# Substitutions in a nanobody designed against an XRE-family regulator

The target was a transcriptional regulator with an XRE-family HTH domain, from Actinomycetes.

Target sequence: MTDGNRTGSALQEQAVQHLCRVLRSARETRGLTQAQIAESAGMTRNHYQLLEAGRSATGDLANPRLSTICALANVLELPLGDLLA

Starting nanobody, numbered sequentially along the chain: QVQLVESGGGLVQAGGSLRLSCAASGRTSSINAIGWFRQAPGKEREFVAAIRWLLGTTYYADSVKGRFTISRDNAKNTVYLQMNSLKPEDTAVYYCAAKINVFNDYSAEAYDYWGQGTQVTVSS

Predicted complex (target, then binder):
Amino acid sequence: MTDGNRTGSALQEQAVQHLCRVLRSARETRGLTQAQIAESAGMTRNHYQLLEAGRSATGDLANPRLSTICALANVLELPLGDLLA
Amino acid sequence: QVQLVESGGGLVQAGGSLRLSCAASGRTSSINAIGWFRQAPGKEREFVAAIRWLLGTTYYADSVKGRFTISRDNAKNTVYLQMNSLKPEDTAVYYCAAKINVFNDYSAEAYDYWGQGTQVTVSS
Repeated sequence: MTDGNRTGSALQEQAVQHLCRVLRSARETRGLTQAQIAESAGMTRNHYQLLEAGRSATGDLANPRLSTICALANVLELPLGDLLA
Repeated sequence: QVQLVESGGGLVQAGGSLRLSCAASGRTSSINAIGWFRQAPGKEREFVAAIRWLLGTTYYADSVKGRFTISRDNAKNTVYLQMNSLKPEDTAVYYCAAKINVFNDYSAEAYDYWGQGTQVTVSS
């Protein structure tokens, strides 16, 4: 918060928390399952489930590829920017 | 691996109606959108309408807006194109196509799988 080095790490954590909230909200308001979104976006259900929980397969903080974010934005019909901020 | 089969084409008088069907099979859960295209002799294939697979959002070419309606039967993997108030200039081979990719490009080049086409002929 007050440290420049931690600003970068804190921003990533904020971005993941935002992504999780937006994904869950978009899914719920559209009446979709995690499996439906995953299949449409070309990813496994488990991968999507972890992403919605903010985690990677190794248990670390989620770090999805830009291509993953773009696919999700398309599938959910959201502006790309809404997933990031 | 998506297969598409069109049906419902034929001859109709101007002012009439036809309903085209596009039956999808295979890995249909991966479909991003189904589109209808048409090609008249000596012309390029042109976009007619598309429907997003998951959410059902529809898009239409200006030339058919208000006359054509694209829809999907949720219980069947079938997309319909209801064509009303048909004109001689609507005469063409109509193709359905499936887009798997997630890019916002609805041109013919963006579609990965194509049906064989069905002829629609509108006489005056």

All structures and effects on binding were computed, not measured.

## Round 1: L54->R and F103->N

These substitutions ranked far worse than the starting design, the first baseline. In CDR2, L54 had rested against target L32, while F103 in CDR3 only grazed target N74. The variant could not be placed reliably. Putting a charge against the leucine may have been costly, although neither change was isolated.

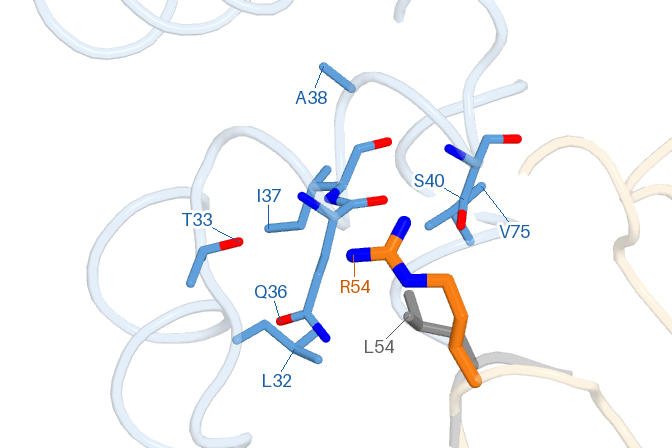
L54->R laid onto the earlier pose near target L32, Q36 and S40, with the old side chain gray, the new one orange and target residues blue. Dashes in these pictures mark polar contacts in a single prediction; the description keeps to bonds found in a majority of the models.

## Round 2: S29->G and N104->D

The predicted effect was positive, and this pair entered the baseline. S29 in CDR1 had leaned on target E39, whereas glycine only brushed target E39 and S40. In CDR3, D104 kept the hydrogen bond that N104 had made to target N74. These contacts did not explain the gain.

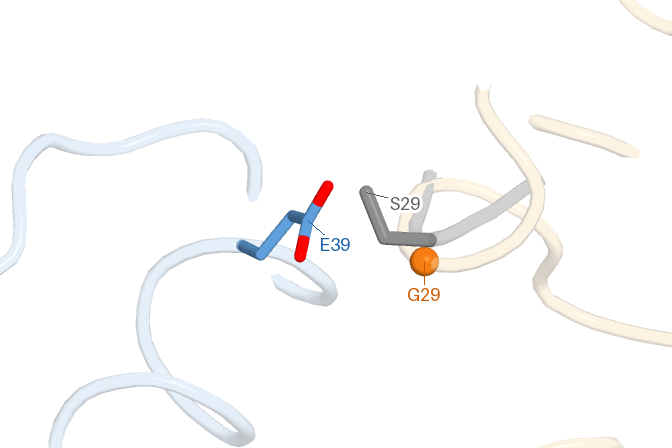
S29->G beside target E39.

## Round 3: G29->N and L55->V

By the model, this variant was much less likely to bind than the baseline. L55 in CDR2 had nestled among target R30, L32, L76 and E77, and G29 had made only marginal contact. No dependable binding mode emerged. The shorter valine may have fitted that patch poorly, or asparagine may have disturbed CDR1.

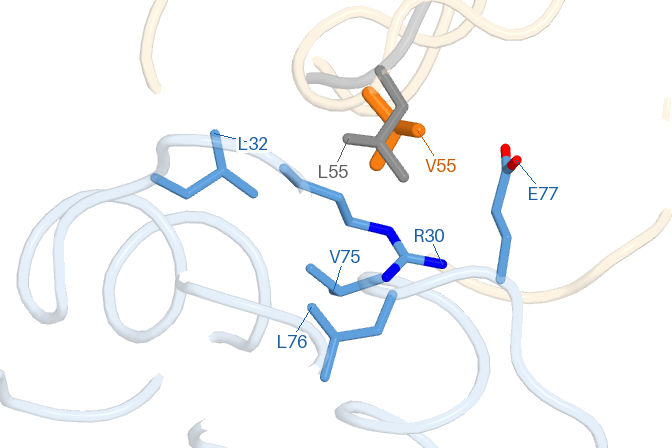
L55->V among target R30, L32, L76 and E77.

## Round 4: G29->D and R52->N

The pair scored far below the baseline. R52 in CDR2 had hydrogen-bonded to target N74, including its backbone, and lay against target E77 in a salt bridge. The variant's position was uncertain. Asparagine lacks arginine's reach and charge, and D29 would bring an acid near target E39, so either could have contributed.

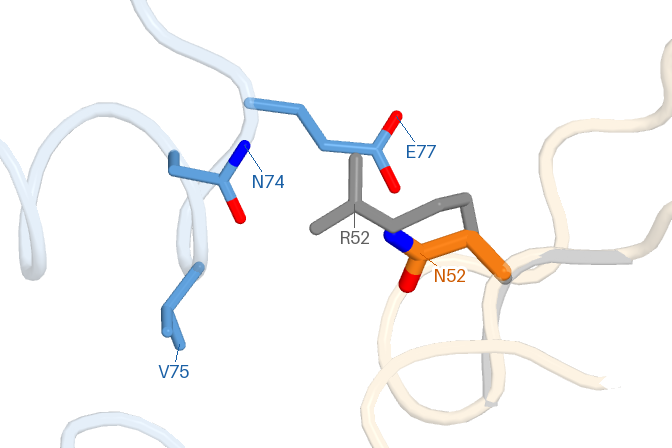
R52->N laid onto the earlier pose, near target N74, V75 and E77.

## Round 5: L54->T and L55->Y

Replacing both leucines had a strongly negative predicted effect. Together they had covered target L32 and the adjoining patch, and the model found no convincing complex without them. Threonine offers less nonpolar surface and tyrosine adds a rigid ring, both plausibly poor matches here.

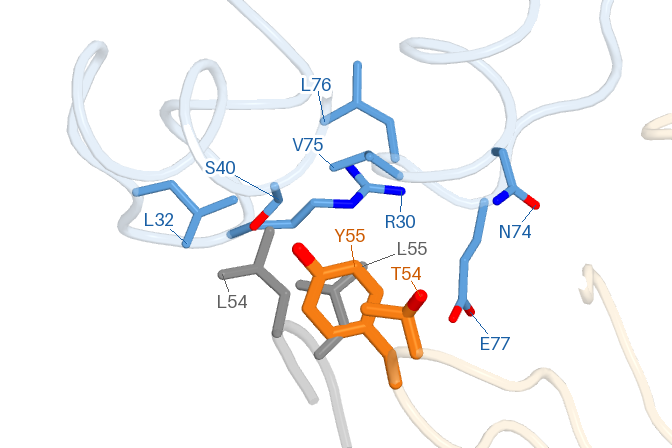
L55->Y and L54->T near target R30, L32, L76 and E77.

## Round 6: N32->D and L55->F

This combination ranked far worse than the baseline. Binder N32 in CDR1 had hydrogen-bonded to target N74, and L55 had occupied the patch beside target L32. The variant had no reliable placement. Aspartate cannot donate a side-chain hydrogen bond, and phenylalanine changes the shape at 55, but their effects could not be separated.

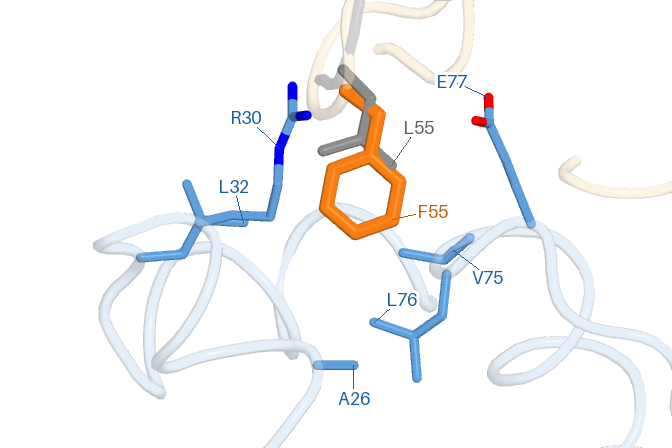
L55->F among target R30, L32, L76 and E77.

## Round 7: G29->W and S30->I

With these CDR1 substitutions, the nanobody was much less likely to bind, by the model. Both old residues had only skimmed target E39, and the new complex was too uncertain to interpret. Losing such faint contacts hardly explained the drop; crowding or an altered loop shape was possible.

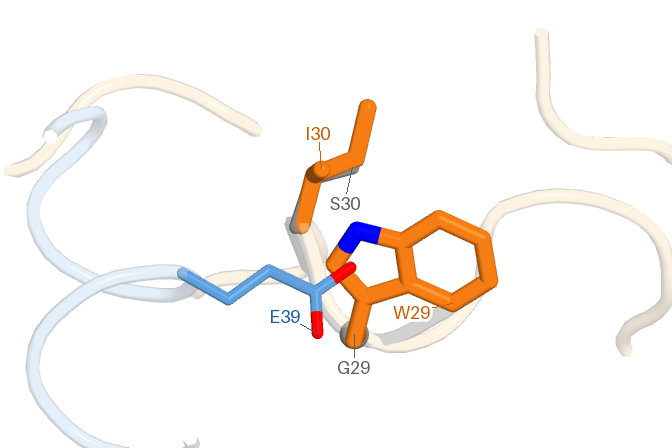
G29->W and S30->I laid onto the earlier pose, beside target E39.

## Round 8: L54->I and F103->Y

The variant scored far below the baseline. L54 had contacted target L32, and F103 had been at the fringe of target N74. Although both changes were conservative, no trustworthy pose resulted. Isoleucine branches closer to the backbone than leucine, so shape may have mattered, but the added hydroxyl at 103 could not be excluded.

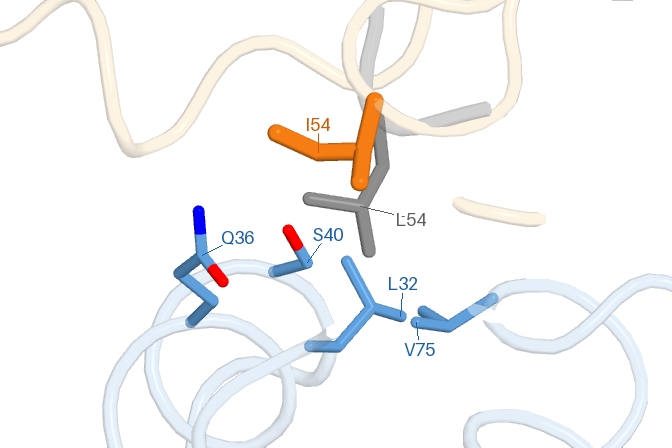
L54->I laid onto the earlier pose, near target L32, Q36, S40 and V75.

## Round 9: L54->H and L55->W

The predicted effect was large and negative. Rings replaced both leucines on the surface around target L32, and the model could not settle on a complex. The rigid side chains may have been unable to reproduce the leucines' fit.

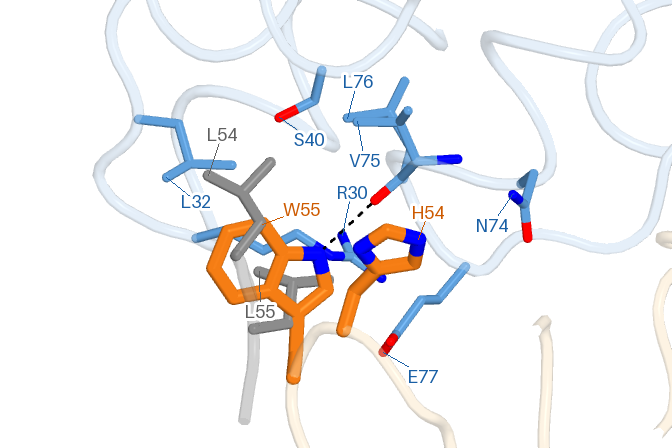
L55->W and L54->H near target R30, L32, L76 and E77.

## Round 10: T57->R and V102->Y

This pair ranked worse than the baseline and was not kept. In CDR2, the hydrogen bond from T57 to target E77 became a salt bridge. In CDR3, Y102 retained valine's contacts with target A71 and N74, including the backbone hydrogen bond. The contacts did not account for the decline, though tyrosine may have been too bulky against this helix.

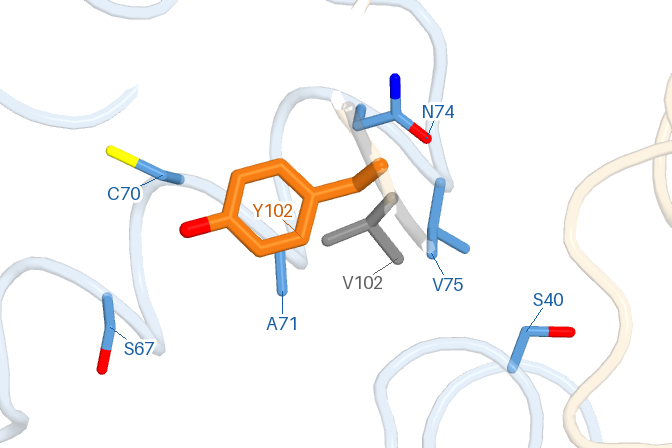
V102->Y near target S40, A71, N74 and V75.

## Round 11: L55->G and T57->R

The model rated this variant far less likely to bind. Glycine removed the side chain that had met target R30, L32, L76 and E77, while arginine replaced the threonine bonded to E77. No credible pose remained. Since R57 had been compatible with a defined complex in round 10, the loss of L55 was the likelier cause.

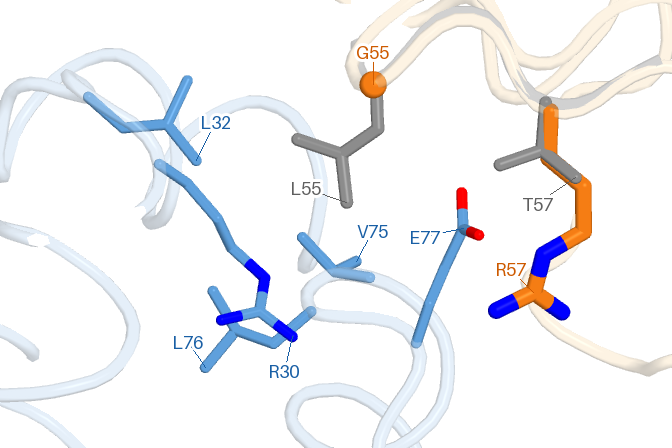
L55->G and T57->R laid onto the earlier pose, near target R30, L32, L76 and E77.

## Round 12: V102->T and F103->V

These substitutions scored above the baseline and were carried forward. T102, similar in shape to valine, preserved the contacts with target A71 and N74 and the backbone hydrogen bond. V103, like phenylalanine, only grazed N74. Binder Y106 gained a hydrogen bond to N74, suggesting a helpful adjustment of CDR3 that could not be assigned to either change.

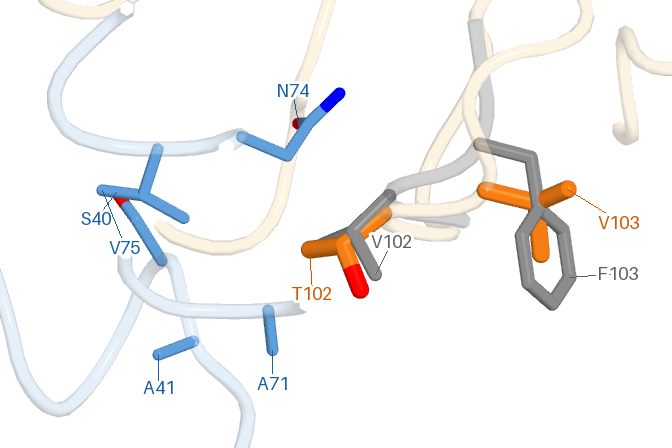
V102->T and F103->V near target A71, N74 and V75.

## Round 13: R52->N and L54->F

The predicted effect was strongly negative. The pair removed both the arginine linking target N74 and E77 and the leucine against target L32, leaving the placement unresolved. As in round 4, losing R52 was a plausible but unisolated cause.

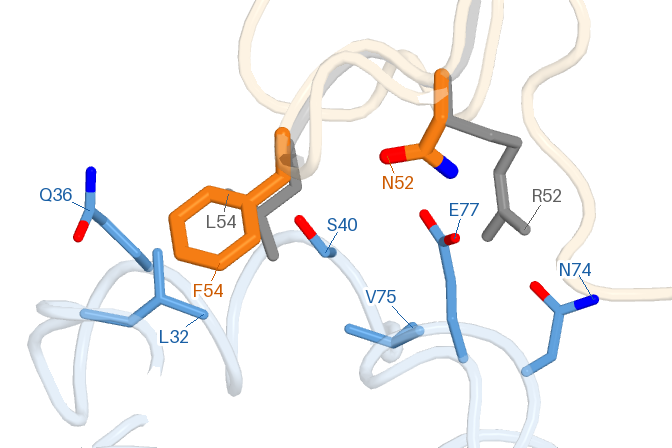
L54->F and R52->N laid onto the earlier pose, near target L32, N74 and E77.

## Round 14: G29->S and L55->I

This variant ranked worse, so the baseline stood. The restored serine turned a marginal contact into a hydrogen bond with target E39. I55 still met target R30 and E77, but touched L76 instead of L32, which L55 had contacted in this baseline. Binder Y106 lost its bond to target N74. The new bond at 29 apparently did not offset the other changes.

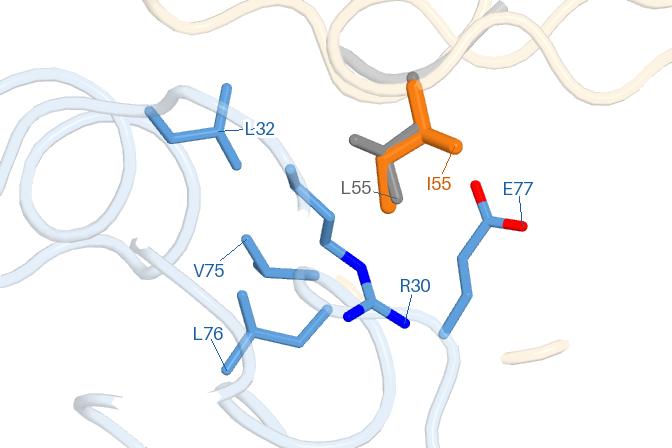
L55->I among target R30, L32, L76 and E77.

## Round 15: S30->Y and L54->F

The pair scored far below the baseline. Binder S30 had been in faint contact with target E39, and L54 had lain against target L32. The variant could not be positioned with confidence. F54 had now appeared in two such variants, hinting that its ring fitted poorly, although tyrosine could also have contributed.

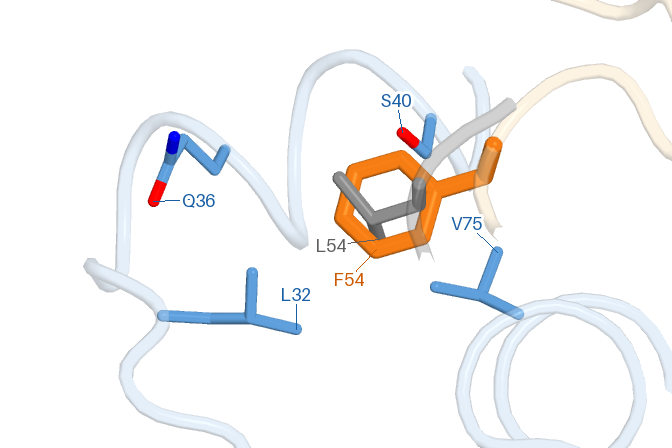
L54->F near target L32, Q36, S40 and V75.

## Round 16: S30->I and Y111->F

By the model, this variant was more likely to bind, and it became the baseline. I30 rested against target E39, which serine had only brushed, and binder R27 gained a salt bridge to the same glutamate. Position 111 in CDR3 made no persistent target contact before or after. Binder D104 and Y106 both lost their hydrogen bonds to target N74.

Better engagement of E39 plausibly outweighed those losses, though an indirect effect of F111 remained possible. The result also made W29 the likelier problem in round 7.

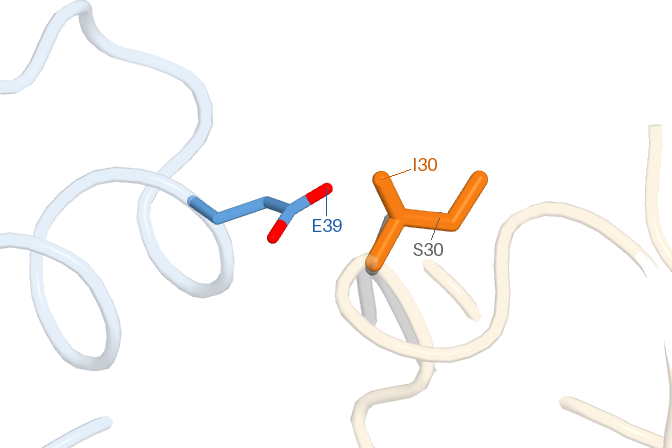
S30->I beside target E39.

## Round 17: L54->M and T102->L

These substitutions ranked far worse than the baseline. M54 kept the contact with target L32 and also reached Q36, while L102 retained threonine's contacts with target A71 and N74, including the backbone hydrogen bond. Binder I30, however, lost its contact with target E39. The longer side chains may have shifted the nanobody, but the contacts only partly explained so large a drop.

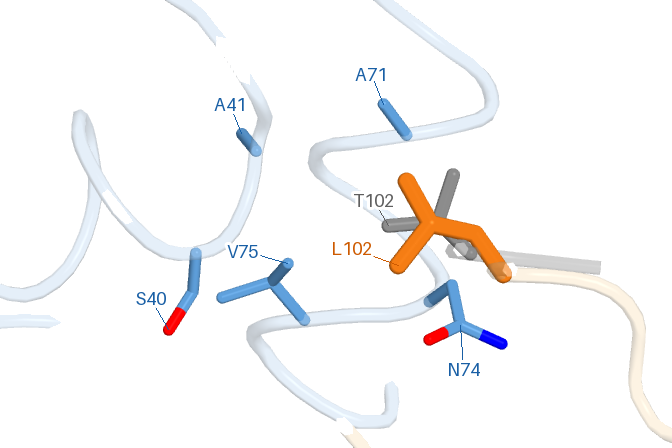
T102->L near target A71, N74 and V75.

## Round 18: L54->N and L55->F

The predicted effect was negative and large. The leucines had contacted target L32 and, through L55, target R30, L76 and E77; the variant had no dependable pose. A polar amide beside an aromatic ring probably matched this surface poorly.

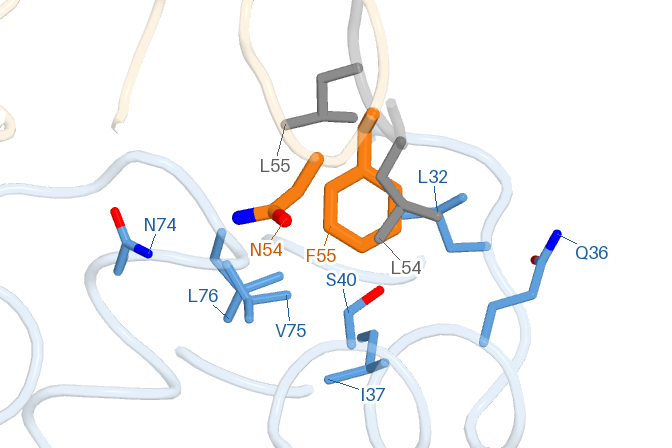
L55->F and L54->N near target L32, Q36, V75 and L76.

## The best design and what the target favored

The round 16 design was the best overall and ranked far better than the start, with a confidently predicted interface. It carried S29->G, S30->I, V102->T, F103->V, N104->D and Y111->F.

Final sequence: QVQLVESGGGLVQAGGSLRLSCAASGRTGIINAIGWFRQAPGKEREFVAAIRWLLGTTYYADSVKGRFTISRDNAKNTVYLQMNSLKPEDTAVYYCAAKINTVDDYSAEAFDYWGQGTQVTVSS

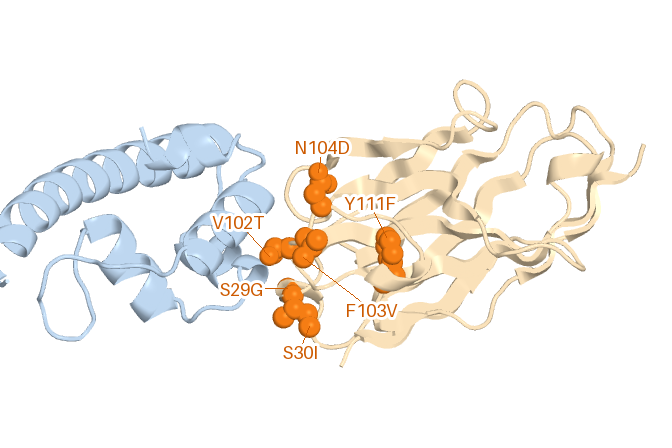
The final complex, with the target pale blue, the binder pale orange and side chains that differ from the start as orange spheres.

The predictions favored leucine at binder positions 54 and 55, covering target L32 and the neighboring R30, L76 and E77. Every variant that replaced either ranked worse, even with isoleucine or methionine, although each carried a second substitution. They also favored a long, positive R52 linking target N74 and E77, supported by the hydrogen bonds of binder N32 to N74 and T57 to E77.

Against target A71 and N74, the model preferred a compact residue at binder position 102, ultimately threonine alongside V103, with its backbone bonded to N74. At target E39, it favored the nonpolar I30 and the positive R27, with glycine at 29.

The changes to avoid, on these predictions, were reshaping the leucine pair, replacing R52 or N32, and enlarging positions 29 or 102. An added salt bridge or hydrogen bond did not by itself guarantee a better-ranked design.